Side-chain swaps in a minibinder against BH2217

The target was the BH2217 protein from Bacillaceae, with the sequence: MIDLNFERYTEATLTNFAIVRTYEIQHWTHVVVSFQCDAMPEDIIDPEALLILSESGDVLQVVLYEEGCDSPNYQFTELEKEQLIRWFRASS

The starting design was a 70-residue minibinder: MSEEEAKRALEFFIRENGRYGVRLLDFLARKAGGDDELFWRLFVEFYEEIKRAKSPSEAAKAFERFFSRN

A model of the two together, with the target as the first chain:
């Protein structure tokens, strides 16, 4: 994850994915996914991944959540987003 | 702009802007409170402000102003 406060990052391996909830906003399905991480930040609180889908089911965006909101402290790297997208496509 | 054009513009924004795309969508839905016409009117207002931005820094400031105003 990218640490936004200190402008540094660690590439992590994400594992143990599970869909924990889904909901719609306008035309876009939101899929919230739980995961484990081999390099989890110590001060991250209730991390989850949000996937936003297009109407056709393509993944538009992947966002790191903390406490059910977009994280102000951390972001996924592009490689971490790819792990989530790859898993989601294989499981759907 | 038509509703279809606005929808495509919002999808493009979500695809290109990381967590700010998520924040915008959540914010518009919350402020609209289920009023679909208000949702799209708020988005068009935001989009027109962002289109005037000449740099990523200017766009970020427009984004912050939009959220603080609403």
């Amino acid at each position: 994850m990218i640490d936004l406060n200190f402008e540094r990052y660690t590439e992590a391996t994400l594992t143990n994915f599970a869909i924990v909830r889904t909901y719609e906003i306008q035309h876009w399905t939101h899929v919230v996914v739980s995961f484990q991480c081999d390099a989890m930040p110590e001060d991250i609180i209730d991390p989850e991944a949000l996937l936003i889908l297009s109407e056709s089911g393509d993944v538009l965006q992947v966002v790191l959540y903390e406490e059910g909101c977009d994280s102000p402290n951390y972001q996924f790297t592009e490689l971490e987003k790819e792990q989530l997208i790859r898993w989601f496509r294989a499981s759907s | 702009m038509s509703e279809e054009e606005a929808k495509r513009a919002l999808e493009f924004f979500i695809r290109e802007n990381g967590r700010y795309g998520v924040r915008l969508l959540d914010f518009l839905a919350r402020k609209a409170g289920g009023d679909d016409e208000l949702f799209w009117r708020l988005f068009v207002e935001f989009y027109e402000e962002i289109k005037r931005a000449k740099s990523p820094s200017e766009a970020a400031k427009a984004f912050e102003r939009f959220f603080s105003r609403n």

All structures and binding outcomes described here were predicted by computation, and none was measured.

The first variant, p.Ile14Gln, underperformed the starting template by a wide margin in silico. Ile14, in the binder's first helix, had rested against target Ile52 and Leu60 and made a backbone hydrogen bond to Gln61. With glutamine, no reliable complex emerged, suggesting that a polar amide suited this hydrophobic patch poorly.

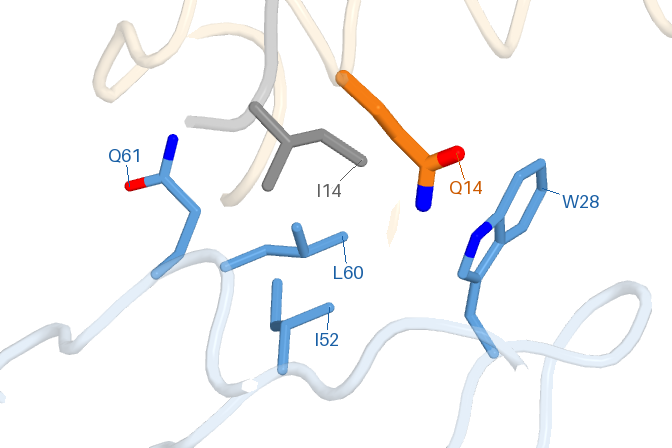
The p.Ile14Gln swap, with the old side chain in gray, the new one in orange and target Trp28, Ile52, Leu60 and Gln61 in blue. In every panel, a dashed line is a polar contact in that particular model; the text follows the consensus of the predictions, so the two can differ.

Computed binding went up with p.Tyr20Glu. Neither residue at this second-helix position touched the target consistently, so the benefit was presumably indirect. Binder Ile14 and Arg15 gained contact with target Trp28 and Leu60, respectively, while binder Arg19 lost its salt bridge to target Asp70. These shifts offered no clear explanation. The variant became the template.

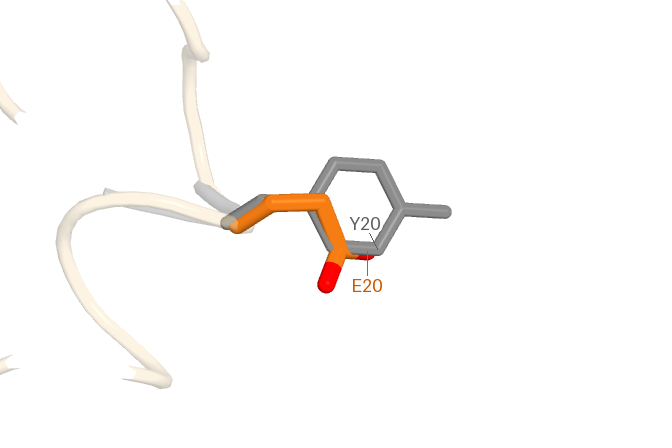
The p.Tyr20Glu swap, with no target residue near enough to be drawn.

The pair p.Gly18Asp/p.Leu25Ser was predicted to diminish binding greatly relative to the new template. In the second helix, Asp18 reached target Gln75 and formed a salt bridge with Lys81. However, where binder Leu25 had nestled against target Ile25, Trp28 and His30, serine only grazed Ile25 and His30. The lost nonpolar packing may have outweighed the new charge pair, although the swaps were not separated.

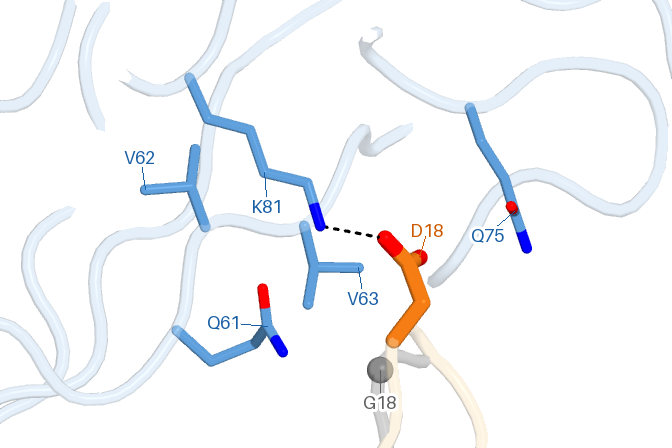
The p.Gly18Asp swap beside target Gln61, Val63, Gln75 and Lys81.

For p.Glu11Ile/p.Leu25Val, the predicted effect was strongly negative, and the binder could not be placed with confidence. Glu11, in the first helix, had hydrogen-bonded to target Trp28 and lain against both Trp28 and Leu60. An isoleucine side chain cannot make that bond, and valine has less reach than leucine, so either swap could have loosened the hold on the tryptophan.

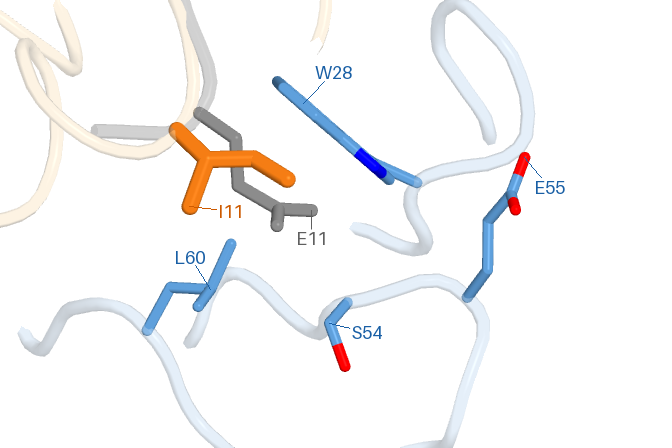
The p.Glu11Ile swap near target Trp28, Ser54, Glu55 and Leu60.

With p.Arg19Leu/p.Phe39Tyr, computed binding dropped sharply. In the second helix, Leu19 touched target Asp70 but lacked the arginine's hydrogen bond to the Ser71 backbone. In the third, Tyr39 stayed against target Gln26 and hydrogen-bonded to Trp28, while binder Glu11 lost its own bond to that residue. The hydroxyl may have competed for the single indole NH, though neither swap could be blamed alone.

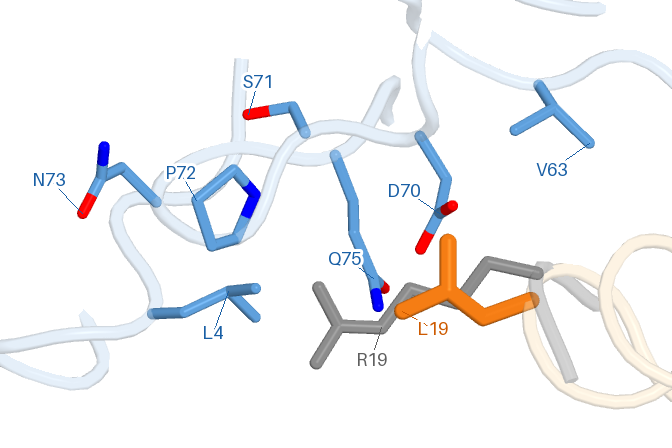
The p.Arg19Leu swap with target Val63, Asp70, Ser71 and Pro72.

The p.Val22Asp variant was predicted to bind more weakly than the template. Val22, in the second helix, had sat on target Leu50, Ile52 and Val63. Aspartate kept only Ile52 of these and added a hydrogen bond to target Tyr65, which probably did not repay the cost of placing a charge on a nonpolar surface.

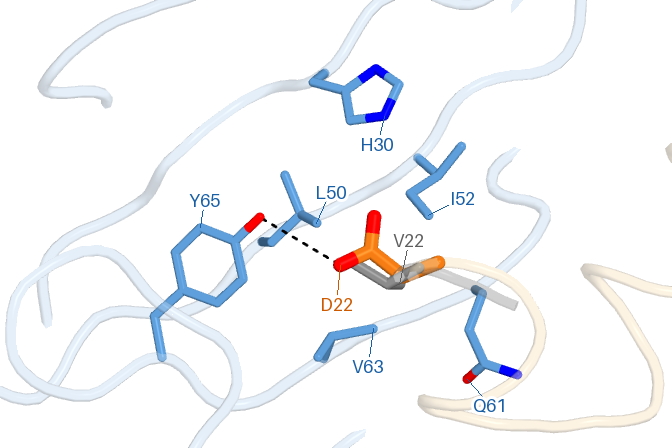
The p.Val22Asp swap among target Leu50, Ile52, Val63 and Tyr65.

The swap p.Phe43Arg had a large negative predicted effect and left no dependable binding mode. Phe43, in the third helix, had made no lasting contact with the target, so interface contacts did not explain the result. A charged residue there may have disturbed the binder's own fold.

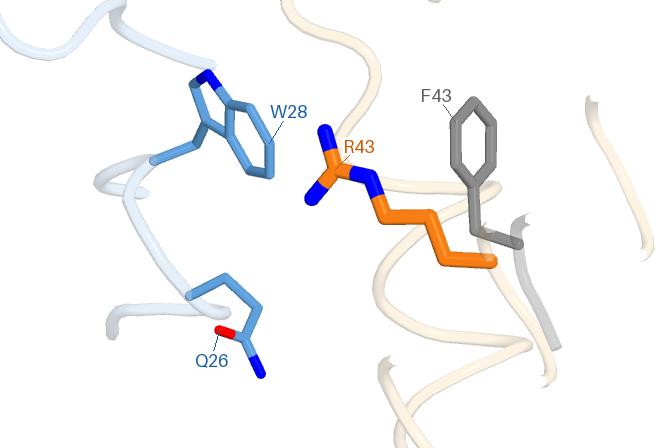
The p.Phe43Arg variant laid onto the template's pose, near target Gln26 and Trp28.

Computed binding fell steeply with p.Leu25Arg. The leucine's fit against target Ile25, Trp28 and His30 gave way to an uncertain complex. As a single swap, this pointed to position 25 itself, where a long, charged side chain seemed a poor match for a largely nonpolar site.

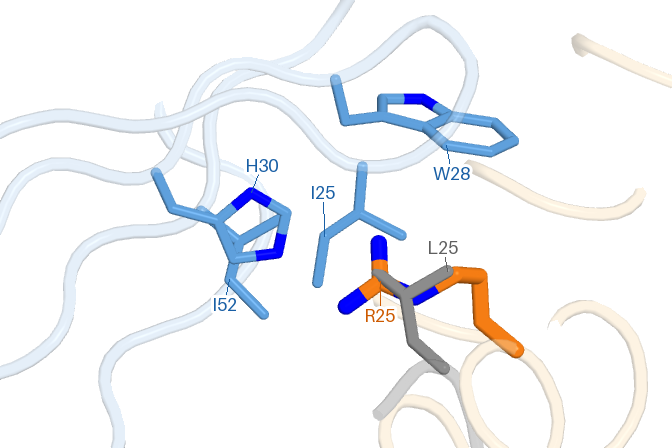
The p.Leu25Arg swap facing target Ile25, Trp28, His30 and Ile52.

The p.Asp36Leu variant underperformed in silico. Asp36, in the third helix, had hydrogen-bonded to Gln26 in a target loop, whereas leucine merely brushed it. This spot apparently called for a polar partner to the glutamine's amide.

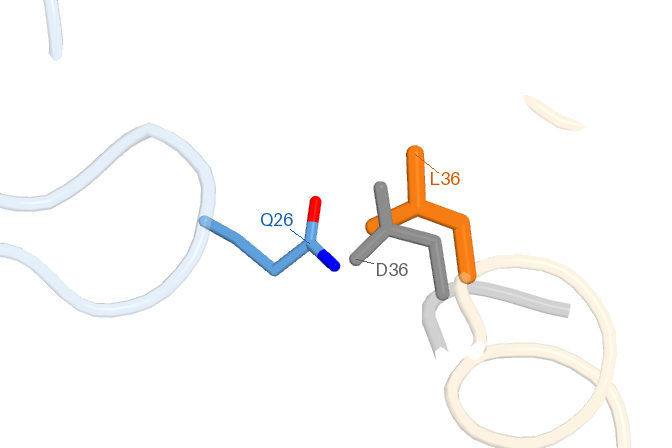
The p.Asp36Leu swap next to target Gln26.

The double charge reversal p.Lys7Glu/p.Arg19Glu was predicted to diminish binding. Binder position 7, in the first helix, kept its contact with target His27 but lost Trp28 and a salt bridge to Glu55. Binder Glu19 still met target Val63 but made no hydrogen bond to the Ser71 backbone, plausibly because a carboxylate cannot stand in for arginine as a donor. Either loss could have contributed.

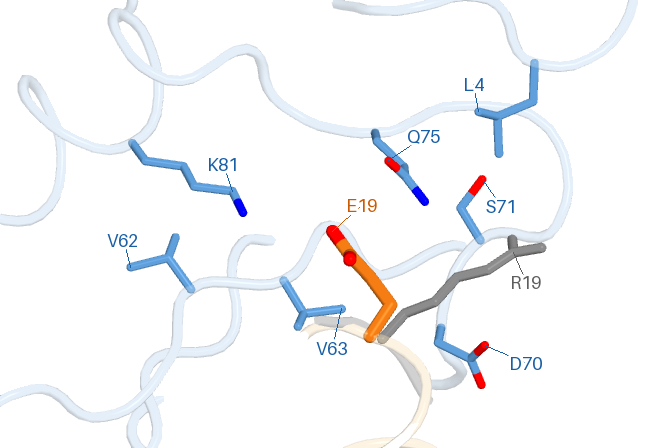
The p.Arg19Glu swap near target Val63, Asp70, Ser71 and Gln75.

For p.Arg19Lys/p.Leu25Lys, computed binding went down. Binder Lys19 preserved the bond to target Ser71 and formed a salt bridge with Asp70. Binder Lys25 lay along target Trp28 and Ile52 and hydrogen-bonded to His30, but binder Ile14 lost its packing on the first two. Lysine's flexible carbon chain may have been a partial substitute for leucine, though the two swaps' effects could not be disentangled.

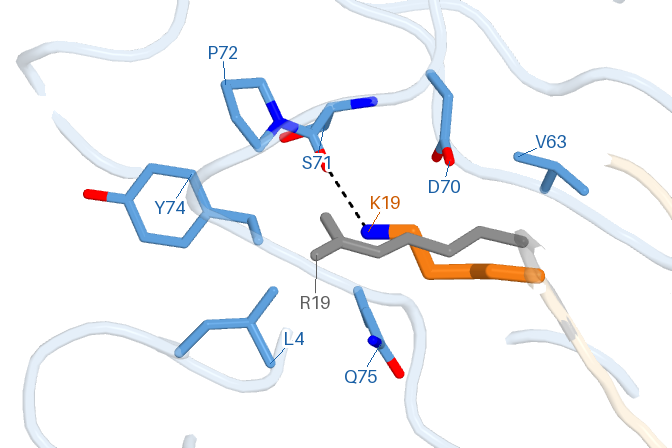
The p.Arg19Lys swap alongside target Val63, Asp70, Ser71 and Gln75.

The single swap p.Glu11Leu underperformed severely in silico. Leucine still touched target Trp28 and Leu60, but the hydrogen bond to Trp28 disappeared, as did the contact between binder Ile14 and target Leu60. A new bond from binder Asp26 to target Tyr65 did not compensate. Packing alone thus appeared insufficient at position 11.

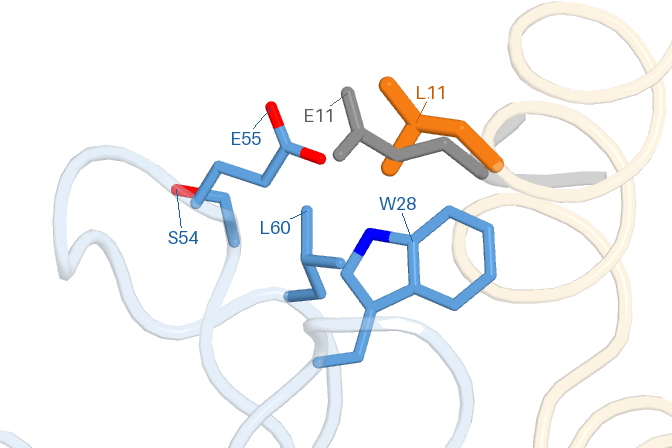
The p.Glu11Leu swap with target Trp28, Ser54, Glu55 and Leu60.

The variant p.Glu11Ile/p.Leu25Ile was predicted to bind far more weakly, and it yielded no trustworthy complex. It removed the glutamate's hydrogen bond to target Trp28 and put a β-branched residue where leucine had met the same ring. Since replacing Glu11 alone had been so costly, the result said little about isoleucine at binder position 25.

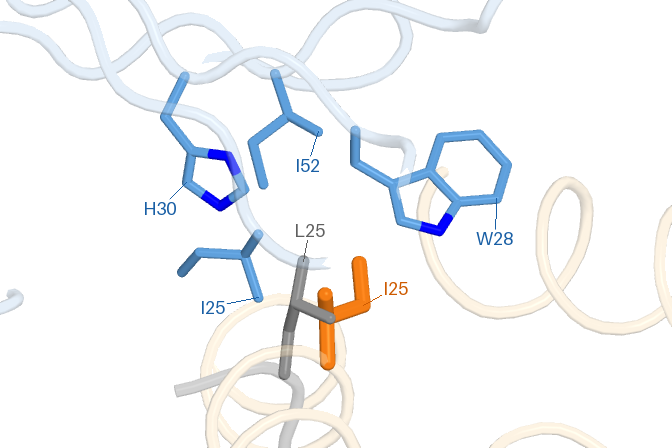
The p.Leu25Ile swap beside target Ile25, Trp28, His30 and Ile52.

With p.Lys7Glu/p.Ser68Ala, computed binding was essentially unchanged, and the template was retained. Binder Glu7 again gave up target Trp28 and the Glu55 salt bridge, while position 68, in the fourth helix, had no stable target contact before or after. Unless the alanine masked a loss, the salt bridge was dispensable, making p.Arg19Glu the likelier cause of the decline in the earlier double charge reversal.

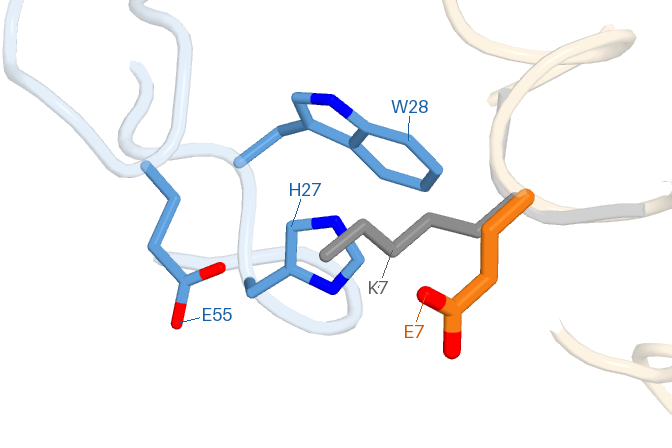
The p.Lys7Glu swap near target His27, Trp28 and Glu55.

The predicted effect of p.Glu11Trp/p.Gly18His was heavily negative, with no convincing placement on the target. Tryptophan removed the carboxylate that had bonded to target Trp28, and histidine added a ring where glycine had only skimmed target Gln61 and Val63. The missing bond, crowding or both could have been responsible.

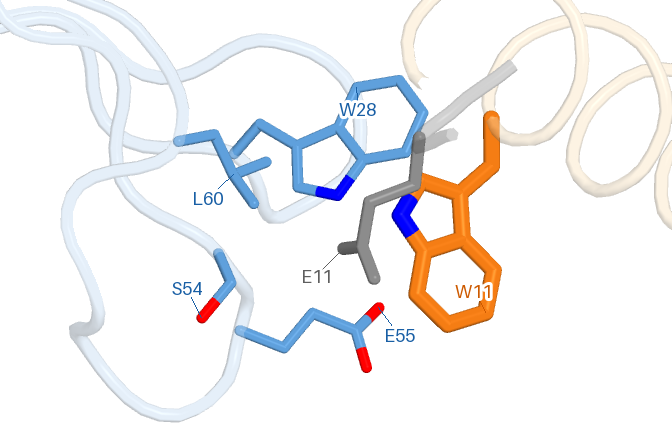
The p.Glu11Trp swap among target Trp28, Ser54, Glu55 and Leu60.

The second-helix pair p.Gly18Ala/p.Ala29Gly outperformed the template in silico and replaced it. Binder Ala18 settled against target Gln61, while Gly29 traded the alanine's packing on target Ile25 for glancing contact with Ile25 and Gln26. Binder Arg19 regained its salt bridge to target Asp70, and binder Asp36 bonded to target His27. Target Trp28 gained binder Phe39 as a partner but lost Lys7 and Ile14. The binder may have seated itself a little differently, but neither swap could be credited alone.

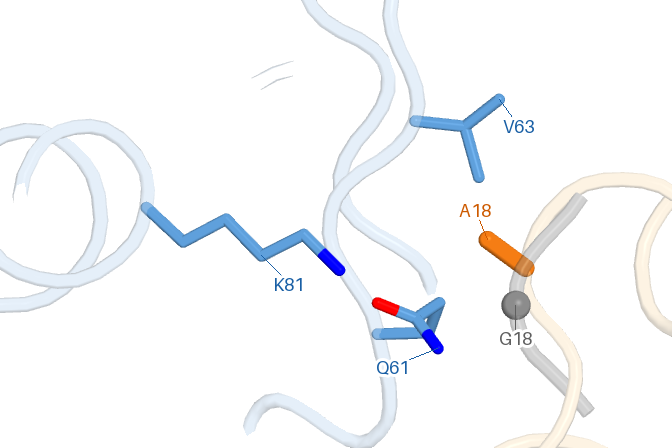
The p.Gly18Ala swap next to target Gln61, Val63 and Lys81.

Against this template, p.Leu25Asp was predicted to diminish binding drastically. The leucine had been lying against target Trp28 and Ile52, and with aspartate no reliable complex was obtained. Burying a short, charged side chain against those hydrophobic groups was probably too costly.

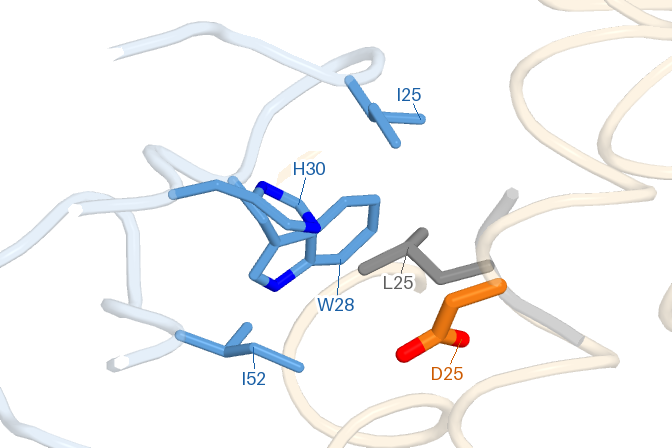
The p.Leu25Asp variant laid onto the template's pose, with target Ile25, Trp28, His30 and Ile52.

Computed binding went down with p.Phe39Ala. The phenylalanine had spanned target Gln26 and Trp28, whereas alanine reached only Gln26, and binder Glu11 also lost its packing against the tryptophan. The aromatic ring appeared to help enclose that target residue.

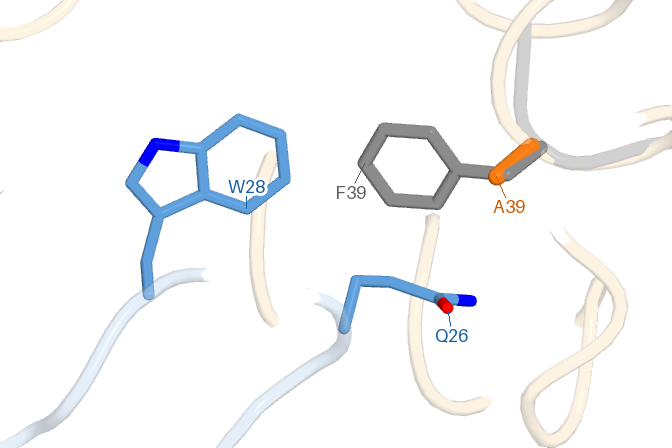
The p.Phe39Ala swap facing target Gln26 and Trp28.

The best design overall carried p.Gly18Ala/p.Tyr20Glu/p.Ala29Gly, outperformed the starting design in silico and had a confidently predicted interface. Its sequence was: MSEEEAKRALEFFIRENAREGVRLLDFLGRKAGGDDELFWRLFVEFYEEIKRAKSPSEAAKAFERFFSRN

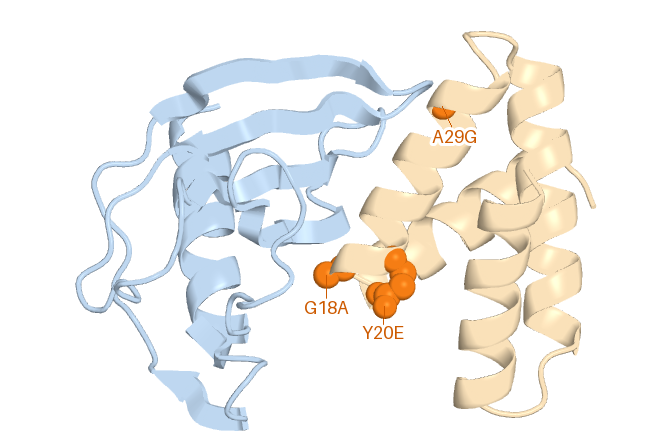
The whole final complex, with the target in pale blue, the binder in pale orange and side chains differing from the start as orange spheres.

The predictions favored a binder that surrounded target Trp28 and covered the neighboring hydrophobic strands. Binder Leu10, Leu25, Phe39 and Trp40 supplied large nonpolar side chains around the tryptophan, and Glu11 offered it a hydrogen-bond acceptor. Aliphatic Ile14 and Val22 covered target Leu50, Ile52, Leu60 and Val63. At the loops, the predictions favored polar partners: binder Asp36 for target Gln26 and His27, and a positively charged donor such as binder Arg19 for target Asp70 and Ser71. Small residues at binder positions 18 and 29, alanine and glycine, were favored as a pair, and glutamate was preferred to tyrosine at 20.

The swaps to avoid, by the same predictions, put polar or charged side chains at binder positions 14, 22 or 25, removed the hydrogen-bonding groups at 11, 36 and probably 19, trimmed the ring at 39, or placed arginine at 43. New salt bridges and hydrogen bonds did not restore computed binding in variants that had given up the central hydrophobic packing or the bond between binder Glu11 and target Trp28.